Side-chain choices in a minibinder for a DUF306 protein

The target is a DUF306 domain-containing protein from Bacteroidota, and the sequence shown may cover just one domain. The site lies mostly on strands, with a few loop residues, and mixes hydrophobic and charged side chains.

Target sequence: MSTAWIIGAQTKAKPVVPKWSGITYLQDQQTTDGEVSVKKFIELISKPIYVKDNRDNKFYTVNSFTITFGERGLYEDEAGKPMIVTDYLTRRCTDQVDTAMLKELRFRAKPGDTAYIENVMFRNENFKDKFSQEAQPIKIILTK

Starting minibinder, 88 residues: SLLRRALELLAEFRAAGGGEGSDREVPPGAKRVRSDDTERIARFVKRIVDRIDELDDPELEAFQELFDFHPAITRRVIRRVDRERARQ

A model of the two together, with the target as the first chain:
């Protein structure tokens, strides 16, 4: 802790703990935050996702996560004015996306859409975690 | 040309940070335009281009989408409007 922080340390005396205990990865344990083709995303999200634990840099399966699909659409209001509206579809999942959500993604996902994977909870048995730890959320932008 | 004006306008929009989109709710009575409805898309482009100097941010976002995902239709309509203006 730097000297400048000692003066302001009256709020709560706790160590600097990273908010996130790991980084979320898709099934291939390589794909994470960023641009992913529609085809590759569908293949990877159809299977369990993983977290790379910051403490040991090993991969663990996920207990639960939330997926939000952002579908961009061109809309026309009653006056004929065009606009882009993103419709969101959110699902709470266990270790993988359920069949109903996967069907929606296969049918509707296109380049320019987004997917958010958040509230990612996991346990690292090597550290005998008593409670689930949370991994950093990721944003995926779908491409061709 | 009208096409050059459109491309300059969208380049300015992007440079100002436009096109990041907002999480708009679908307005009451708004209808989704199907991506295969080429006639409706062409009408959309014409409405935008006819008002090219008066577009607000949602309209600029839509115009950008039309260039990105319907470039042939968009360019064709812009060129047609440009020719029509030249006859007047």
């Amino acid at each position: 802790m730097s000297t400048a922080w000692i003066i302001g340390a009256q709020t709560k005396a706790k160590p600097v703990v990273p908010k996130w205990s790991g980084i979320t990865y898709l099934q291939d344990q390589q794909t994470t935050d960023g641009e992913v083709s529609v085809k590759k995303f569908i293949e990877l999200i159809s299977k369990p996702i993983y977290v790379k634990d910051n403490r040991d840099n090993k991969f663990y399966t996920v207990n639960s996560f939330t997926i939000t699909f952002g579908e961009r659409g061109l809309y026309e209001d009653e006056a004929g004015k065009p606009m882009i509206v993103t419709d969101y579809l959110t699902r709470r999942c266990t270790d993988q996306v359920d069949t109903a959500m996967l069907k929606e993604l296969r049918f509707r996902a296109k380049p320019g859409d987004t997917a958010y994977i958040e509230n990612v909870m996991f346990r690292n048995e090597n550290f005998k975690d008593k409670f689930s730890q949370e991994a950093q959320p990721i944003k995926i932008i779908l491409t061709k | 040309s009208l096409l050059r004006r459109a491309l300059e306008l969208l380049a300015e929009f992007r440079a100002a940070g436009g096109g990041e989109g907002s999480d708009r709710e679908v307005p009451p009575g708004a209808k989704r335009v199907r991506s295969d409805d080429t006639e409706r898309i062409a009408r959309f482009v014409k409405r935008i281009v006819d008002r090219i100097d008066e577009l607000d941010d949602p309209e600029l976002e839509a115009f950008q989408e039309l260039f990105d995902f319907h470039p042939a239709i968009t360019r064709r309509v812009i060129r047609r409007v440009d020719r029509e203006r030249a006859r007047q």

Nothing here has been measured; every structure and every effect on binding is predicted. The starting binder meets the target mainly through a long loop and helices 2 and 3. All substitutions are in the binder, and each variant is built on and compared with the current lead, the best design so far.

Should G29→H + K31→N be avoided?

Prediction: Yes, modelled binding drops, and the start remains the current lead. In the binder's loop, G29 only grazes target E76 and E78, while K31 forms a backbone-to-backbone hydrogen bond with target E76. The variant cannot be placed reliably, so its contacts are unknown. Either substitution might disturb the loop shape that this bond needs.

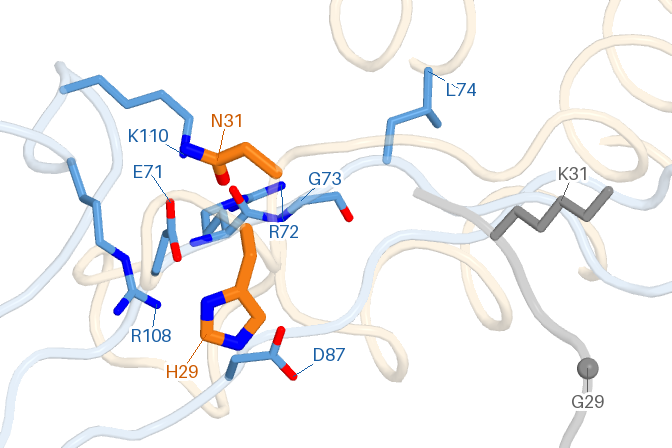
K31→N and G29→H, overlaid on the earlier pose, with old side chains in gray, new ones in orange and target residues, including E71, R72 and L74, in blue. Only one of the repeated predictions is pictured each time, with dashes for its possible hydrogen bonds; the text counts only contacts that most of the models share.

How does the E65→D variant bind compared with the current lead?

Prediction: It is expected to bind about as well, and is not kept. On helix 3, both glutamate and the shorter aspartate form a salt bridge with target R72 and rest against target I84, so the extra reach seems unnecessary.

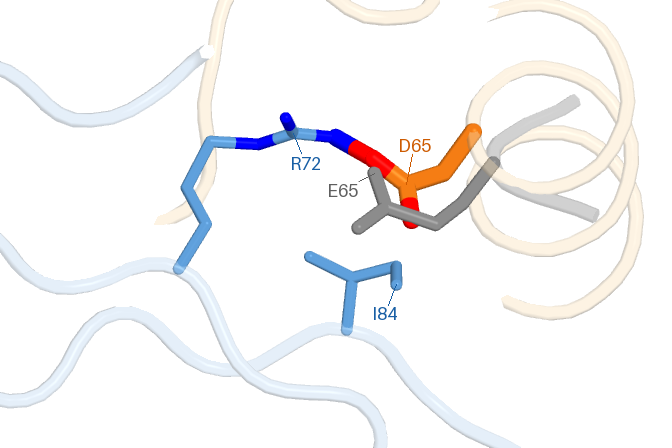
E65→D with target R72 and I84.

Would P28→R + K31→R + E65→R + I73→A be preferred over the current lead?

Prediction: No, neither has a clear edge in computed binding, so the lead stays. Binder R65 lies against target R72 and I84, replacing a salt bridge with neighbouring like charges. New contacts may compensate: binder R32 pairs with target D87, and binder E61 meets target I84. In the loop, position 28 still only skims target E78, and R31 keeps the backbone bond. Position 73, on helix 4, has no lasting target contact in either form.

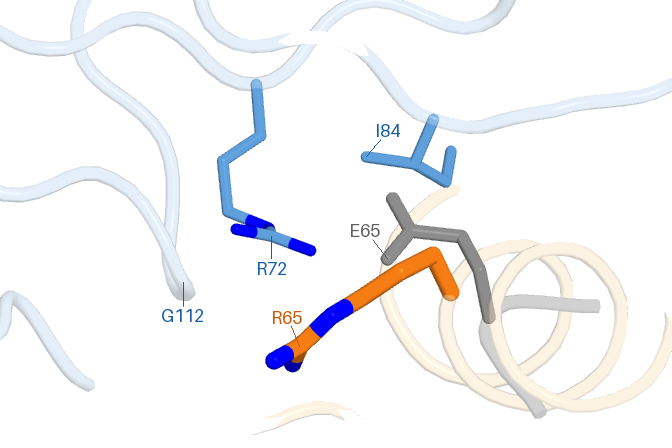
E65→R with target R72, I84 and G112.

Does R32→E + E61→F favour or disfavour binding?

Prediction: It disfavours binding in the model and is dropped. Loop residue R32 forms a salt bridge with target E71 and leans on target Y75, whereas E61 on helix 3 hardly reaches target I84. The variant has no dependable pose. Repulsion between the new glutamate and target E71 is plausible, though the phenylalanine may also contribute.

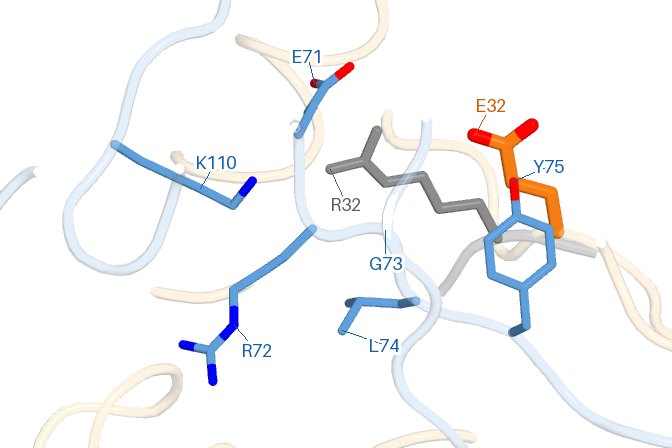
R32→E with target residues including E71, R72 and Y75.

Should F44→V be avoided?

Prediction: No, it boosts predicted binding and gives the new lead. On helix 2, phenylalanine contacts target L74, Y75, E76 and P82, while valine touches only E76 and P82. However, binder V33 now reaches target E76, and binder E61 gains a salt bridge with target R72 and contact with target I84. The smaller side chain may let the surrounding interface settle closer.

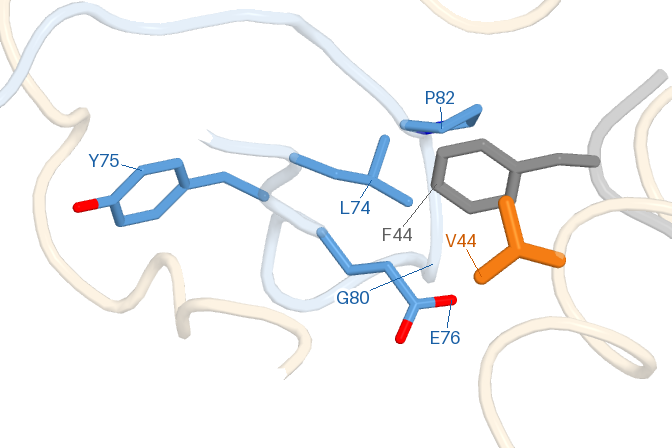
F44→V with target L74, Y75, E76, G80 and P82.

How does G29→Y + E59→D compare with the current lead?

Prediction: It is expected to bind more weakly and is set aside. The loop tyrosine gains contact with target E78, but shortening E59 on helix 3 nearly removes its packing against target K81 and P82. Binder E61 also loses target R72 and I84, and binder A62 loses target M83. These losses along the helix seem to outweigh the gain.

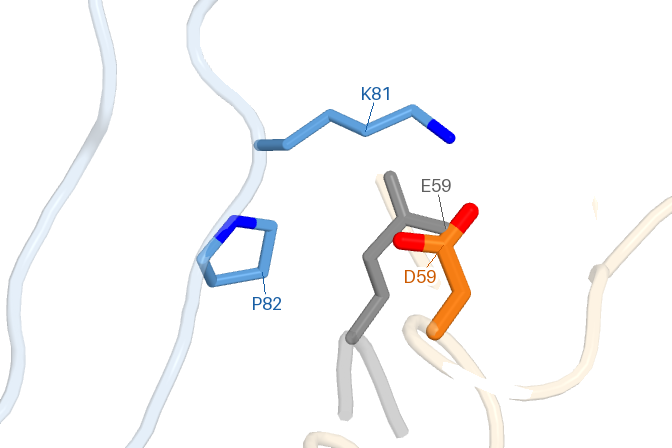
E59→D with target K81 and P82.

Would R47→K + E59→D be preferred for engaging the target?

Prediction: No, modelled binding is about level, and the lead is unchanged. On helix 2, lysine preserves arginine's salt bridge with target E76. This time D59 trades packing for a salt bridge with target K81, although binder R51 brings a like charge near that lysine and binder A62 loses target M83 and I84. Aspartate at 59 thus appears tolerable in some combinations.

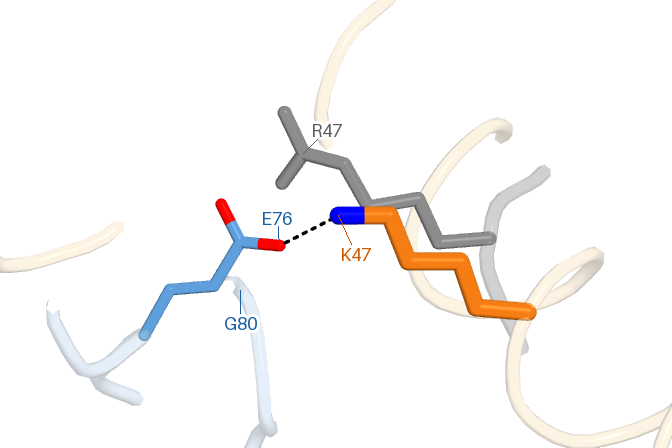
R47→K with target E76 and G80.

Does L66→I + F69→N favour or disfavour binding?

Prediction: It favours computed binding, and both helix 3 substitutions are carried forward. Isoleucine keeps leucine's hydrophobic contact with target L74. Asparagine gives up the ring's packing against target K110 and P111, only brushing K110, while binder E65 adds packing against target R72. These contacts do not readily explain the gain.

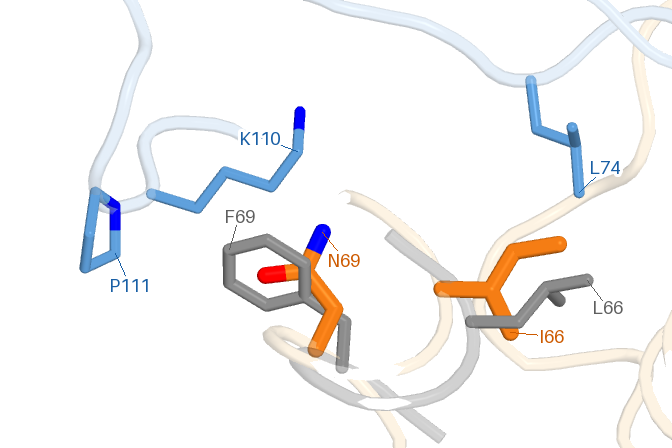
F69→N and L66→I with target L74, K110 and P111.

Should D23→K + R24→Y + E25→D + V33→E be avoided?

Prediction: Yes, predicted binding drops sharply, and the lead stands. In the loop, V33 shares a backbone hydrogen bond with target L74 and packs against target L74 and E76; glutamate keeps none of this. Binder R24 contacts target M83 and V85 and bonds to the backbone of target I84, whereas tyrosine merely grazes target V85 and T86. Binder positions 23 and 25 lose already faint contacts. The loop seems to lose its grip in two places.

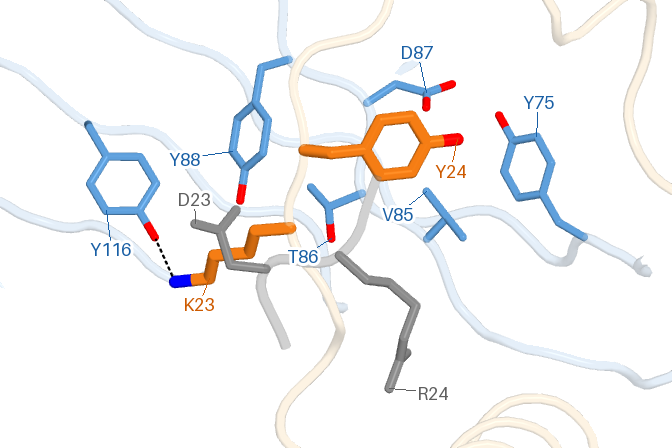
R24→Y and D23→K, with the old binder overlaid on the new pose and target residues including V85, T86 and Y88.

How does the V26→A + E65→Y variant bind relative to the current lead?

Prediction: It is expected to bind more tightly and becomes the lead. On helix 3, tyrosine exchanges the salt bridge with target R72 for a hydrogen bond to that residue's backbone, and spreads across target R72, G73, L74, I84 and K110. In the loop, alanine retains valine's contacts with target Y75 and V85. The ring's broad coverage is the likelier cause, though neither substitution is tested alone.

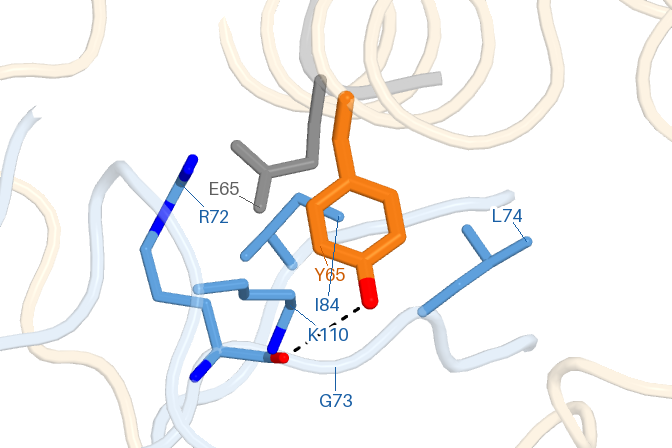
E65→Y with target R72, G73, L74, I84 and K110.

Would G29→R + K31→Y + E59→W + A62→F be preferred over the current lead?

Prediction: No, the lead binds far better in the model and is retained. In the loop, R29 gains a salt bridge with target E78 and Y31 keeps the backbone bond. On helix 3, W59 touches target P82 but loses K81, and F62 adds target L74 to alanine's contacts with target P82, M83 and I84. Meanwhile binder V44, I48 and D56 lose target E76, P82 and K81, respectively. The bulky rings may wedge these surfaces apart.

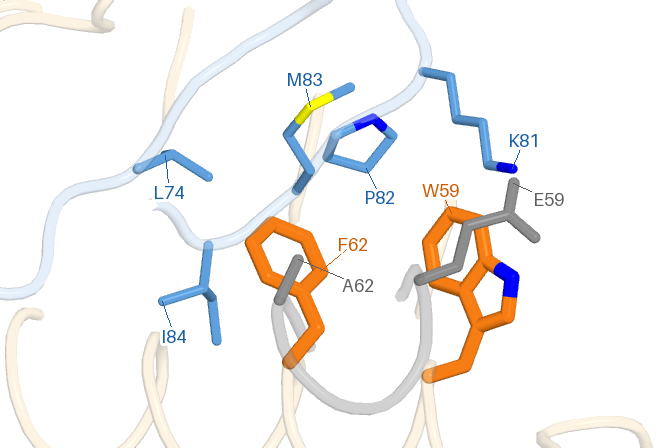
A62→F and E59→W with target L74, K81, P82, M83 and I84.

Does P58→K favour or disfavour binding?

Prediction: It does neither in the model, so proline stays. Both side chains at this helix 3 position only skim target P82 and M83, which probably leaves little to gain or lose.

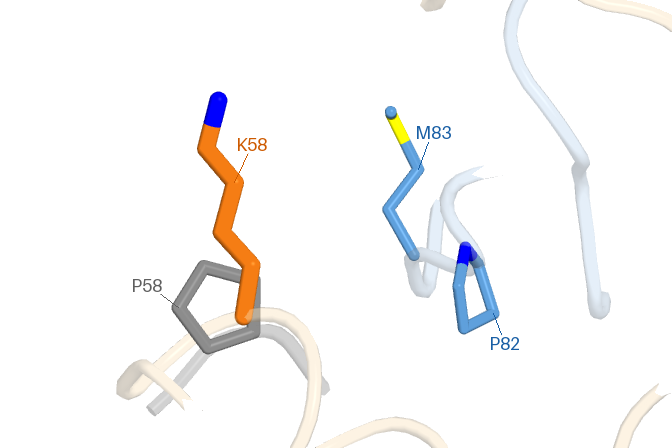
P58→K with target P82 and M83.

Should G29→P + K31→V + R40→E + N69→F be avoided?

Prediction: No, computed binding improves, and all four enter the lead. Binder P29 makes little contact and V31 keeps the backbone bond, but both restrict backbone motion and may steady the loop. Binder D23 exchanges a hydrogen bond with target Y88 for one with target Y116 and a salt bridge with target K139, while binder A26 leaves target Y75 and V85. The restored F69 rests on target K110. On helix 2, E40 replaces a salt bridge to target E76 with a like charge, a possible cost hidden within the overall gain.

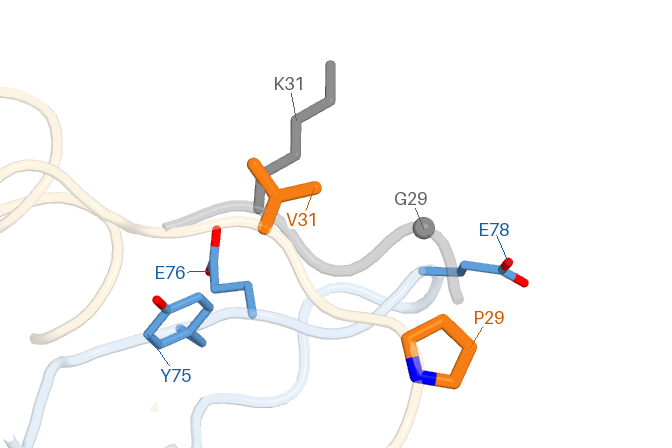
K31→V and G29→P with target Y75, E76 and E78.

How does R47→N + A62→D compare with the current lead?

Prediction: It is expected to bind much more weakly and is dropped. No reliable pose emerges, so the clues lie in the old contacts. Binder R47 pairs with target E76 and bonds to the backbone of target G80, and asparagine is shorter and uncharged. Aspartate at binder position 62 would press a charge against hydrophobic target P82, M83 and I84. Either could be costly.

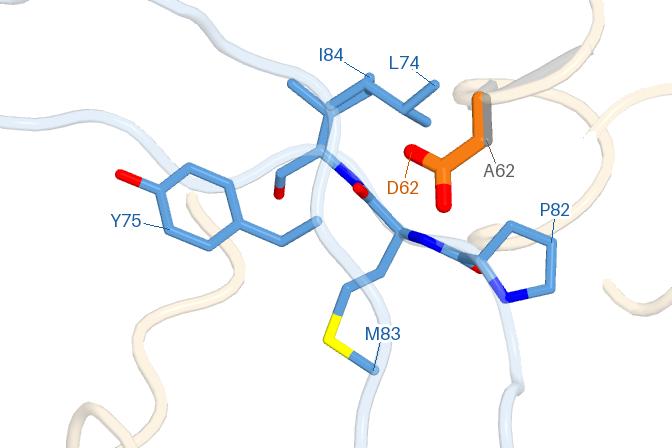
A62→D, overlaid on the earlier pose, with target L74, Y75, P82, M83 and I84.

Would R24→L + A62→I be preferred for engaging the target?

Prediction: No, the current lead has far better predicted binding and stays. Loop residue R24 lies against target Y88 and Y116 and forms a salt bridge with target E118. Leucine only brushes target I84 and T86, and neighbouring binder D23 loses target Y116 and K139. Isoleucine at 62 keeps alanine's partners, so the visible losses are in the loop, though crowding on helix 3 cannot be excluded.

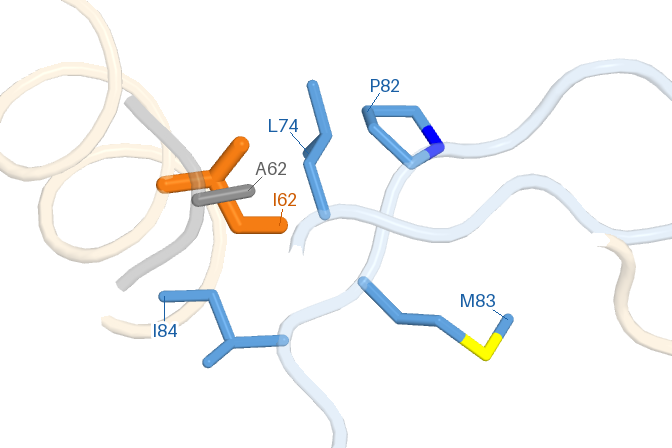
A62→I with target L74, P82, M83 and I84.

Does R24→E + R32→A + R47→Q + A62→K favour or disfavour binding?

Prediction: It strongly disfavours modelled binding and is not kept. It removes arginines that pair with target acids: binder R24 with target E118, binder R32 with target E71 and D87, and binder R47 with target E76. It also puts a long, charged lysine at alanine's hydrophobic contact. The variant has no trustworthy pose, and these effects cannot be separated.

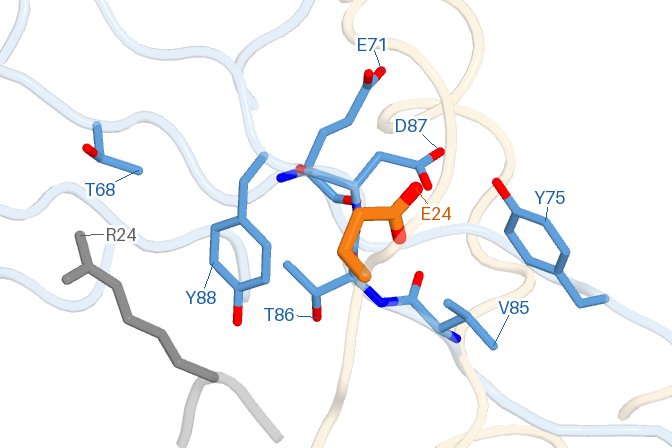
R24→E, overlaid on the earlier pose, with target residues including E71, D87 and Y88.

The best design of the series carries V26→A + G29→P + K31→V + R40→E + F44→V + E65→Y + L66→I. It is predicted to bind far better than the start, with a confidently modelled interface.

Final sequence: SLLRRALELLAEFRAAGGGEGSDREAPPPAVRVRSDDTEEIARVVKRIVDRIDELDDPELEAFQYIFDFHPAITRRVIRRVDRERARQ

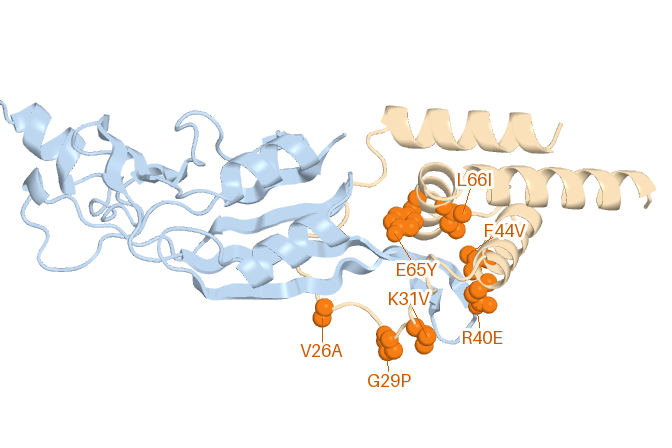
The final complex, with the target in pale blue, the binder in pale orange and side chains that differ from the start as orange spheres.

For this target, the predictions favour a binder loop whose backbone at 31 and 33 pairs with target E76 and L74. Several side chains preserve the bond at binder position 31, while valine suits 33. They also favour complementary charges: binder arginines at 24, 32 and 47 facing the target's acids, and binder D23, D56 and E61 facing target K139, K81 and R72.

On the binder's helices, the predictions favour valine over phenylalanine at 44, alanine at 62 against target P82, M83 and I84, tyrosine at 65 for broad coverage, and aliphatic side chains at 48 and 66. They argue against bulk or charge at binder position 62, an acid at 33, and removing the positive charge at 24, 32 or 47, although each of these warnings rests on variants with several substitutions.